Client: The target is a gamma-glutamylcyclotransferase family protein from Nautiliaceae: MTVFVYGSLKQNKKLHDFLKNAEFLGKAVTCKKYPLILSPSGWYPYLLNIPNTGFNIKGEVYKINYNLLKKLDRLEEVPFYYKRKRICVKINSKSISAWVYFYAGNKKFLVKDLIEEF

The starting binder is a nanobody: QVQLVESGGGLVQPGGSLRLSCAASGFTFSNYMMYWVRQAPGKGPEWLSHMTPKGGYTKYTDSVKGRFTISRDNAKNTLYLQMNSLKPDDTAVYYCVADGPGDDYDYYWGQGTQVTVSS

This is the structural model for those sequences.
Amino acid sequence: MTVFVYGSLKQNKKLHDFLKNAEFLGKAVTCKKYPLILSPSGWYPYLLNIPNTGFNIKGEVYKINYNLLKKLDRLEEVPFYYKRKRICVKINSKSISAWVYFYAGNKKFLVKDLIEEF
Amino acid sequence: QVQLVESGGGLVQPGGSLRLSCAASGFTFSNYMMYWVRQAPGKGPEWLSHMTPKGGYTKYTDSVKGRFTISRDNAKNTLYLQMNSLKPDDTAVYYCVADGPGDDYDYYWGQGTQVTVSS
Repeated sequence: MTVFVYGSLKQNKKLHDFLKNAEFLGKAVTCKKYPLILSPSGWYPYLLNIPNTGFNIKGEVYKINYNLLKKLDRLEEVPFYYKRKRICVKINSKSISAWVYFYAGNKKFLVKDLIEEF
Repeated sequence: QVQLVESGGGLVQPGGSLRLSCAASGFTFSNYMMYWVRQAPGKGPEWLSHMTPKGGYTKYTDSVKGRFTISRDNAKNTLYLQMNSLKPDDTAVYYCVADGPGDDYDYYWGQGTQVTVSS
């Protein structure tokens, strides 16, 4: 199983220790554009499941097992706070399918507030 | 319709403790990320702590780590901040802030409660 992370689970971010024993497969970008916005504190971002809006989001891909996927689901408070879905991401021009955590609710945003990378 | 009401502020001596409460109504509290923010005179807002909707994770800014504890009671729709080892630099208005699944551009803010740490 593979996961694409774009926020606090990335290398050098607050929650990366959850992935410390996972195999890093590489830096990646989403195949489709999505809106990524910062929380009010700036401490973490929201990824919105609104394809074709915003940017191709930069992040990282890790190989994980089912036990780690369950730990990440608890961390992201699935399904109440985030929802997990499979999306297309590119590593070095090669497309793969990876799990990603989308914000579970709706969020209005201004175009000026959209970011490409956290 | 949305309401956030902070209470528990006041005057306290350095080294003292206070517990702030934030009573929420008009929305599904258990679906909201909650924050404590303070604003001292002449300064911008300082984001102190957050807690995930179900309470699974908390984060603190460095200036309050080990002294302040955020908690929530989703059955009572109430957010708390336990403040220990208070310092004069903690003097500020303290706000709770709610961020959740709604489609608003803005976040919900309370009216604030004054905390004054002085001998």

Where do they meet?

Consultant: Mostly on target loops, around Pro40, Trp43, Tyr44, Glu77, Tyr81 and the stretch from Asn106 to Leu110, with Tyr46 and Tyr103 on strands. All three binder CDRs and some framework residues take part. Numbering runs sequentially along each chain, without an antibody scheme. All structures and binding effects here are computed, not measured. Each variant is compared with the parent, the best design so far.

Client: Does Tyr105→Pro help, hurt or make no difference?

Consultant: It is predicted to hurt. In the parent, this CDR3 tyrosine lies against the target's Lys108, Phe109 and Leu110. Proline offers less surface and restricts the backbone, and the variant has no reliable pose.

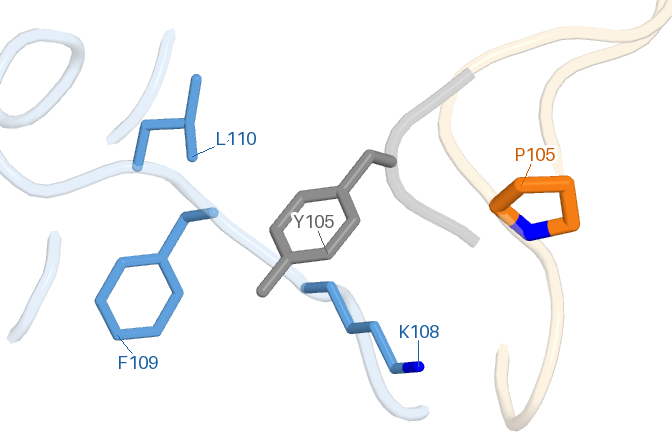
Tyr105→Pro overlaid on the parent's pose near target Lys108, Phe109 and Leu110, with the old side chain gray, the new one orange and target residues blue. Only one of the repeated predictions is pictured each time, with dashes for its possible hydrogen bonds; the description keeps to bonds found in a majority of the models.

Client: Does Tyr57→Trp make it bind better?

Consultant: No, predicted binding is worse. Tyr57 in CDR2 rests on the target's hydrophobic Phe18 and Leu75. Tryptophan suits that chemistry but may be too bulky, though the variant's placement is too uncertain to tell.

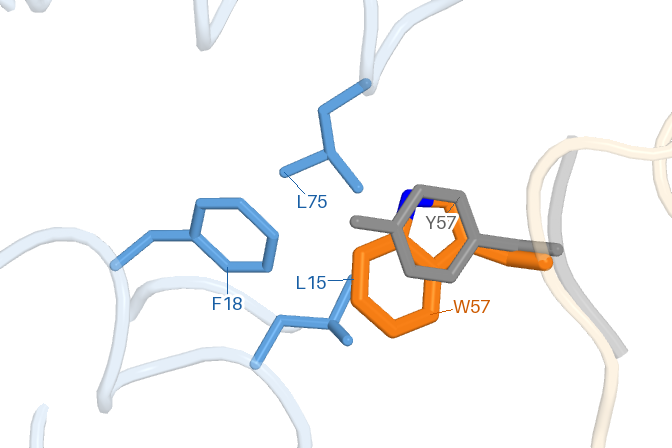
Tyr57→Trp with target Leu15, Phe18 and Leu75.

Client: Can you tell me whether Tyr107→Trp improves affinity?

Consultant: Predicted affinity drops. The binder's Tyr107, in CDR3, touches the target's Pro40. Aromatic rings often stack well on proline, but the larger ring yields no dependable pose, perhaps for lack of room.

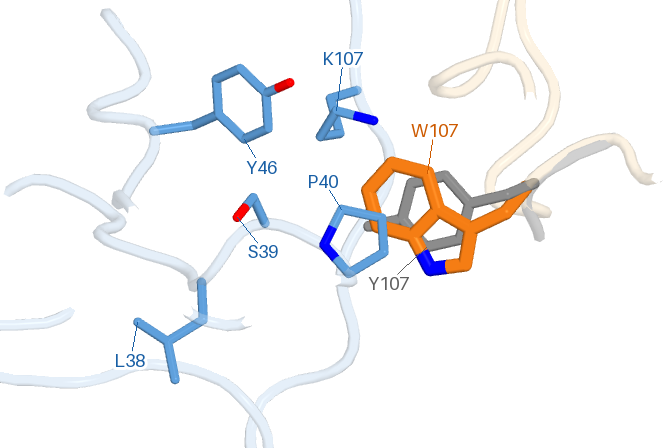
Tyr107→Trp with target Leu38, Ser39, Pro40, Tyr46 and Lys107.

Client: Does Met33→Trp/Tyr105→Pro retain, exceed or fall short of the parent's binding?

Consultant: It is predicted to fall short, with no clear docking position. In the parent, Met33 in CDR1 nestles against the target's Tyr44 and Tyr81. Since Pro105 is unfavorable alone, this says little about tryptophan except that it offers no rescue.

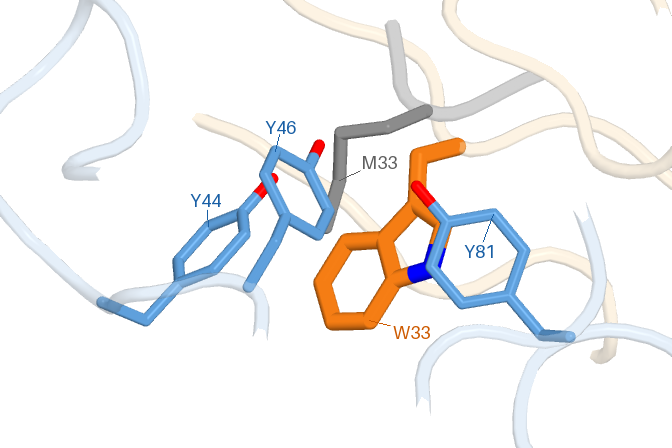
Met33→Trp with target Tyr44, Tyr46 and Tyr81.

Client: Does Asp99→Tyr/Tyr107→Arg do anything to binding?

Consultant: Yes, it is expected to weaken it. Asp99 in CDR3 touches the target's Pro40, hydrogen-bonds to Tyr46 and forms a salt bridge with Lys107. The pair removes that negative charge and adds a positive one in place of a ring on Pro40. That may suit the nearby lysine poorly, but the pose is unresolved and neither substitution is isolated.

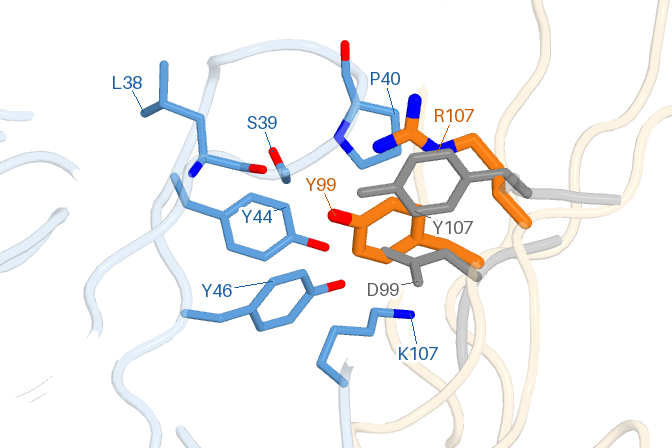
Asp99→Tyr/Tyr107→Arg overlaid on the parent's pose near target Pro40, Tyr44, Tyr46 and Lys107.

Client: Does the Tyr105→Glu variant hold on as well as the parent?

Consultant: No, it is modelled as holding less well, without a settled pose. An acid might seem a match for the target's Lys108, but it probably cannot replace the ring's contact with Phe109 and Leu110.

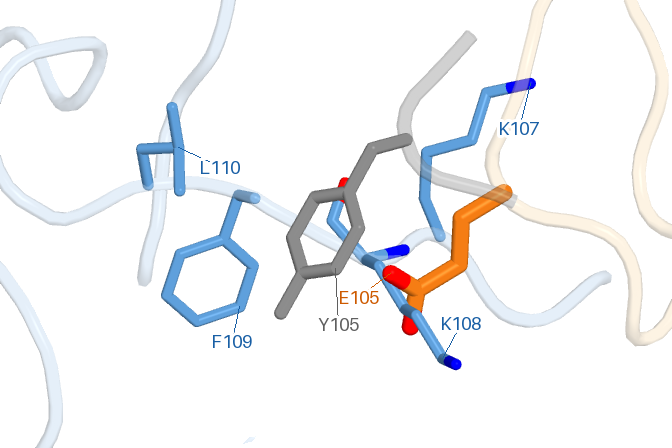
Tyr105→Glu overlaid on the parent's pose near target Lys107, Lys108, Phe109 and Leu110.

Client: How would you rate Pro101→Val?

Consultant: It hurts predicted binding, and the placement becomes unreliable. Pro101 in CDR3 makes a backbone-to-backbone hydrogen bond with the target's Asn106. Valine could make that bond too, so proline's contribution may be to shape the loop.

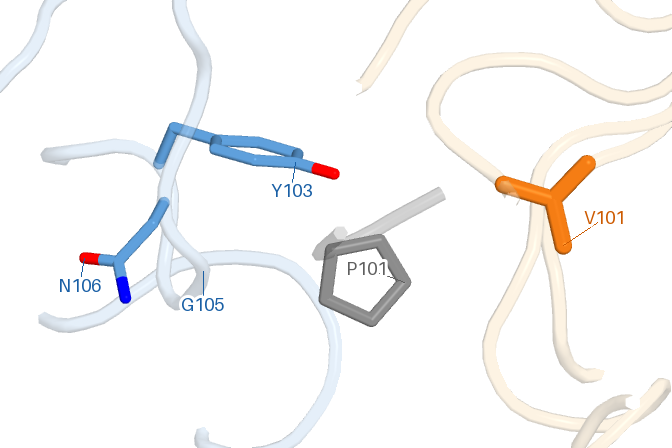
Pro101→Val overlaid on the parent's pose near target Tyr103, Gly105 and Asn106.

Client: Is binding any better with Pro53→Thr?

Consultant: No, it is computed to be worse. Pro53 in CDR2 sits against the target's Tyr81. Threonine is more polar and flexible, which could disturb both that contact and the turn, but there is no trustworthy pose to inspect.

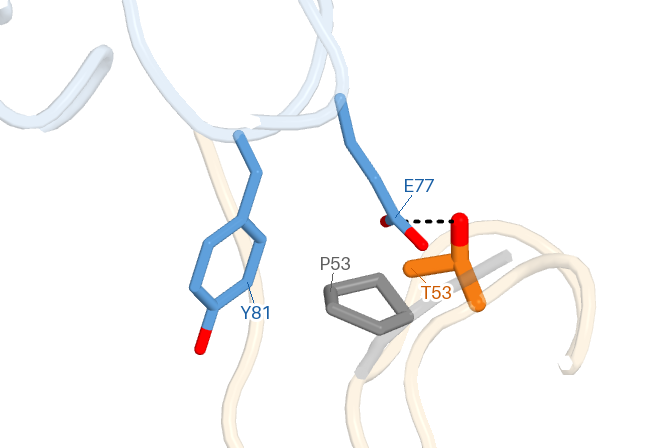
Pro53→Thr with target Glu77 and Tyr81.

Client: Would Tyr105→Ala improve affinity?

Consultant: No, predicted affinity falls, and the docking is uncertain. Alanine removes the ring without adding charge or proline's constraint. All three replacements therefore suggest that this parent relies on the ring's contact with target residues Lys108 to Leu110.

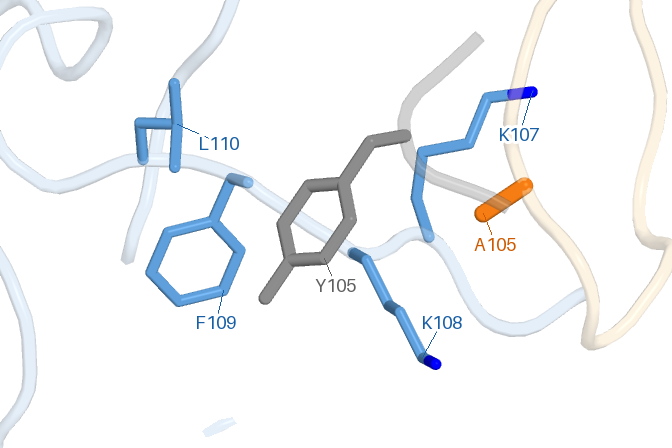
Tyr105→Ala overlaid on the parent's pose near target Lys107, Lys108, Phe109 and Leu110.

Client: Where does Pro101→Ala stand against the parent?

Consultant: It falls short in predicted binding, with no firm pose. Alanine is small, so crowding near the target's Asn106 is an unlikely explanation. Losing proline's rigidity fits both this and valine.

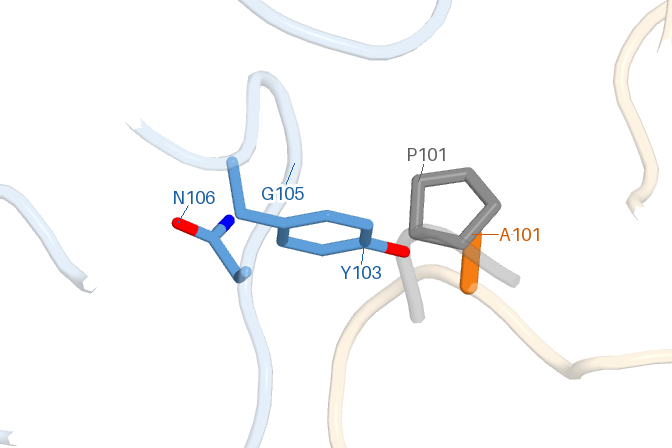
Pro101→Ala with target Tyr103, Gly105 and Asn106.

Client: Does Pro101→Ile have any effect?

Consultant: Yes, it weakens modelled binding and leaves the placement in doubt. Extra hydrophobic bulk does not substitute for proline either, consistent with the ring positioning the binder's backbone against the target's Asn106.

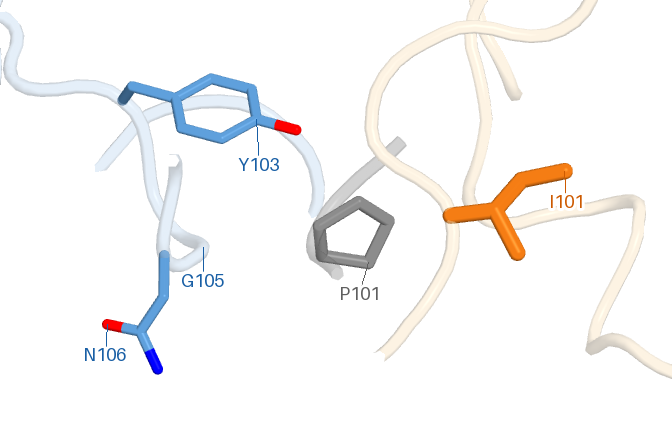
Pro101→Ile overlaid on the parent's pose near target Tyr103, Gly105 and Asn106.

Client: Does Gly100→Asp keep the same hold on the target?

Consultant: No, the predicted hold is weaker. Gly100 in CDR3 hydrogen-bonds through its backbone to the target's Tyr103. A side chain may crowd this close approach or disfavor the loop's shape, though no credible pose emerges to confirm either.

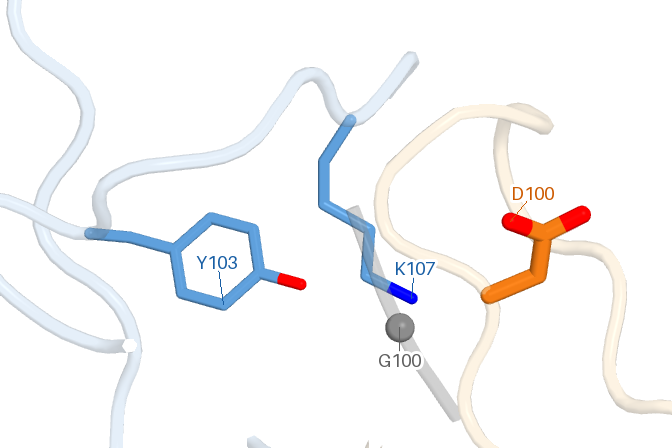
Gly100→Asp with target Tyr103 and Lys107.

Client: Is Lys59→Arg helpful, harmful or neutral?

Consultant: It is predicted to help. Lys59 in CDR2 lies against the target's Lys14 and Trp43. Arginine keeps those contacts and adds a hydrogen bond to the Trp43 backbone. Its longer reach and flat guanidinium group may outweigh the repulsion from sitting close to Lys14. This variant becomes the parent.

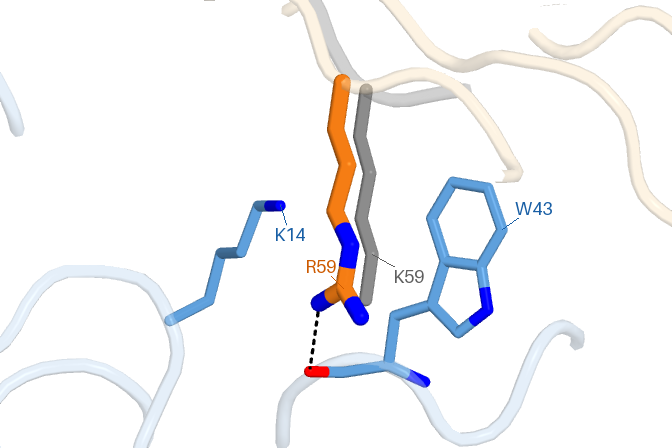
Lys59→Arg with target Lys14 and Trp43.

Client: Does Met33→Glu make it bind better?

Consultant: Yes, predicted binding goes up. Methionine only packs against the target's Tyr44 and Tyr81. Glutamate hydrogen-bonds to Tyr44, Tyr46 and Tyr81 while packing against the latter two. Tyrosine hydroxyls are good donors for a carboxylate, which probably explains the gain.

Nearby, the binder's His50 gains a hydrogen bond to target Tyr44, and its Tyr105 meets target Lys107. The binder's Tyr35 loses contact with target Ser41, and its Gly100 loses a backbone bond to Lys107. Glu33 joins Arg59 in the parent.

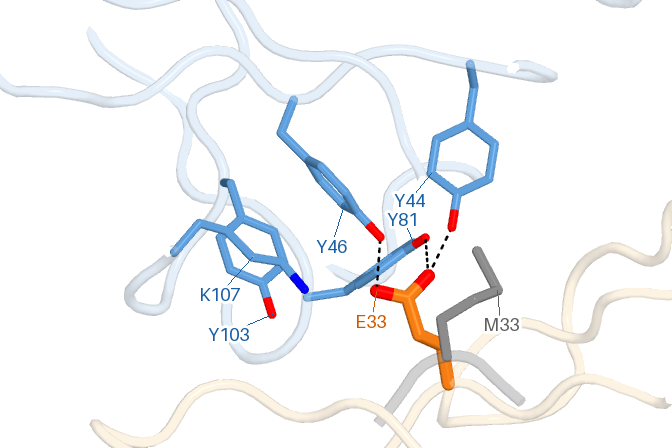
Met33→Glu with target Tyr44, Tyr46, Tyr81, Tyr103 and Lys107.

Client: Can you say whether Asp103→Ser improves affinity?

Consultant: Predicted affinity is about steady. The binder's Asp103, in CDR3, hydrogen-bonds to the target's Asn106, whereas serine only grazes Asn106 and Lys107. The binder's Pro101 loses its bond to Asn106 and its Tyr105 leaves Lys107, but its Asp104 now meets target Lys108. These shifts may roughly cancel. The parent is unchanged.

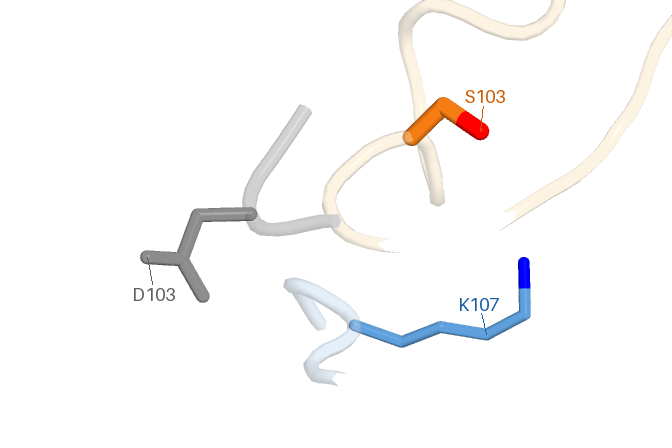
Asp103→Ser near target Lys107, with the parent overlaid on the variant's pose.

Client: Does Asp103→Ser/Tyr107→Gln match, exceed or fall short of the parent?

Consultant: It exceeds it in predicted binding. Ser103 again gives up the bond to the target's Asn106, only brushing that residue and Lys108. Gln107 scarcely reaches target Pro40, where tyrosine rested. Because serine alone is neutral, the gain appears to need glutamine, either by itself or in combination. These sparse contacts do not explain it. Both substitutions are carried forward.

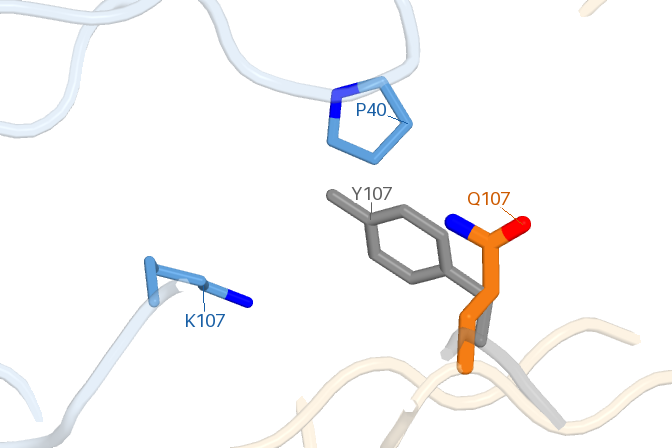
Tyr107→Gln with target Pro40 and Lys107.

Client: Does Tyr35→Pro change binding at all?

Consultant: Yes, it is predicted to weaken it. Tyr35 in CDR1 lies against the target's Pro40 and hydrogen-bonds to Tyr44, while proline makes no lasting contact. The binder's Arg59 also shifts from target Tyr44 toward Lys14 and the Trp43 backbone. Losing both ring and hydroxyl is the likely cost, and proline may strain the backbone too. Tyr35 stays.

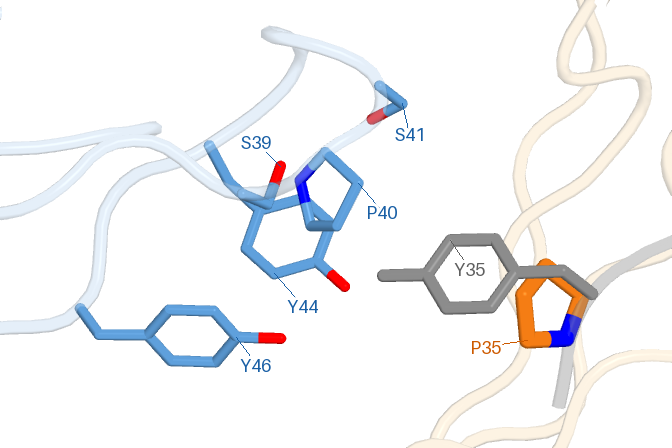
Tyr35→Pro with target Ser39, Pro40, Ser41, Tyr44 and Tyr46.

Client: Which design is best overall?

Consultant: Met33→Glu/Lys59→Arg/Asp103→Ser/Tyr107→Gln, which is predicted to bind far better than the start and has a confidently modelled interface. Its sequence is: QVQLVESGGGLVQPGGSLRLSCAASGFTFSNYEMYWVRQAPGKGPEWLSHMTPKGGYTRYTDSVKGRFTISRDNAKNTLYLQMNSLKPDDTAVYYCVADGPGSDYDQYWGQGTQVTVSS

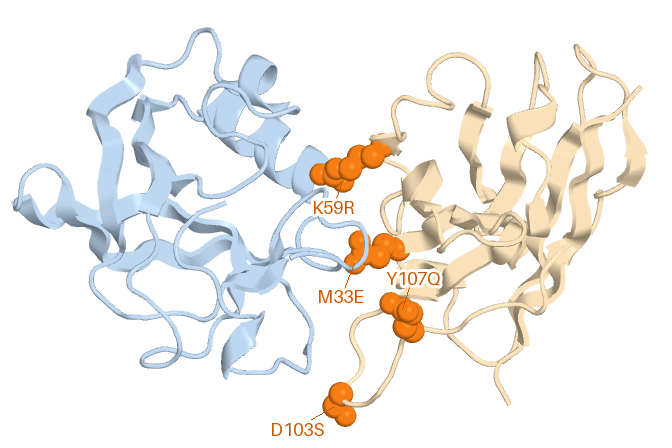
The whole final complex, with the target pale blue, the binder pale orange and side chains that differ from the start as orange spheres.

Client: What does this target want from a binder?

Consultant: The predictions favor hydrogen-bond partners for the target's Tyr44, Tyr46 and Tyr81, supplied by the binder's Glu33 with support from Tyr35 and His50. They favor arginine over lysine at binder position 59, against target Trp43 and Tyr44. Around this core, the binder's Trp47 covers target Pro40, Ser41 and Trp43, its Pro53 meets Tyr81, and its Tyr57 meets Leu15 and Leu75. Binder Thr52 and the backbones of Lys54 and Gly56 hydrogen-bond to target Glu77.

In CDR3, the best model pairs the binder's Asp99 and Asp104 with the target's Lys107 and Lys108. Binder Gly100 and Pro101 supply backbone hydrogen bonds and appear worth preserving. Binder position 103 tolerates serine, and alongside it glutamine is favored over tyrosine at 107.

The predictions argue against tryptophan at binder positions 57 and 107, proline at 35, threonine at 53, and trading Asp99 away while adding Arg107. Replacing the binder's Tyr105 is also disfavored, although that evidence comes from the starting design, and it is not among the best model's main contacts.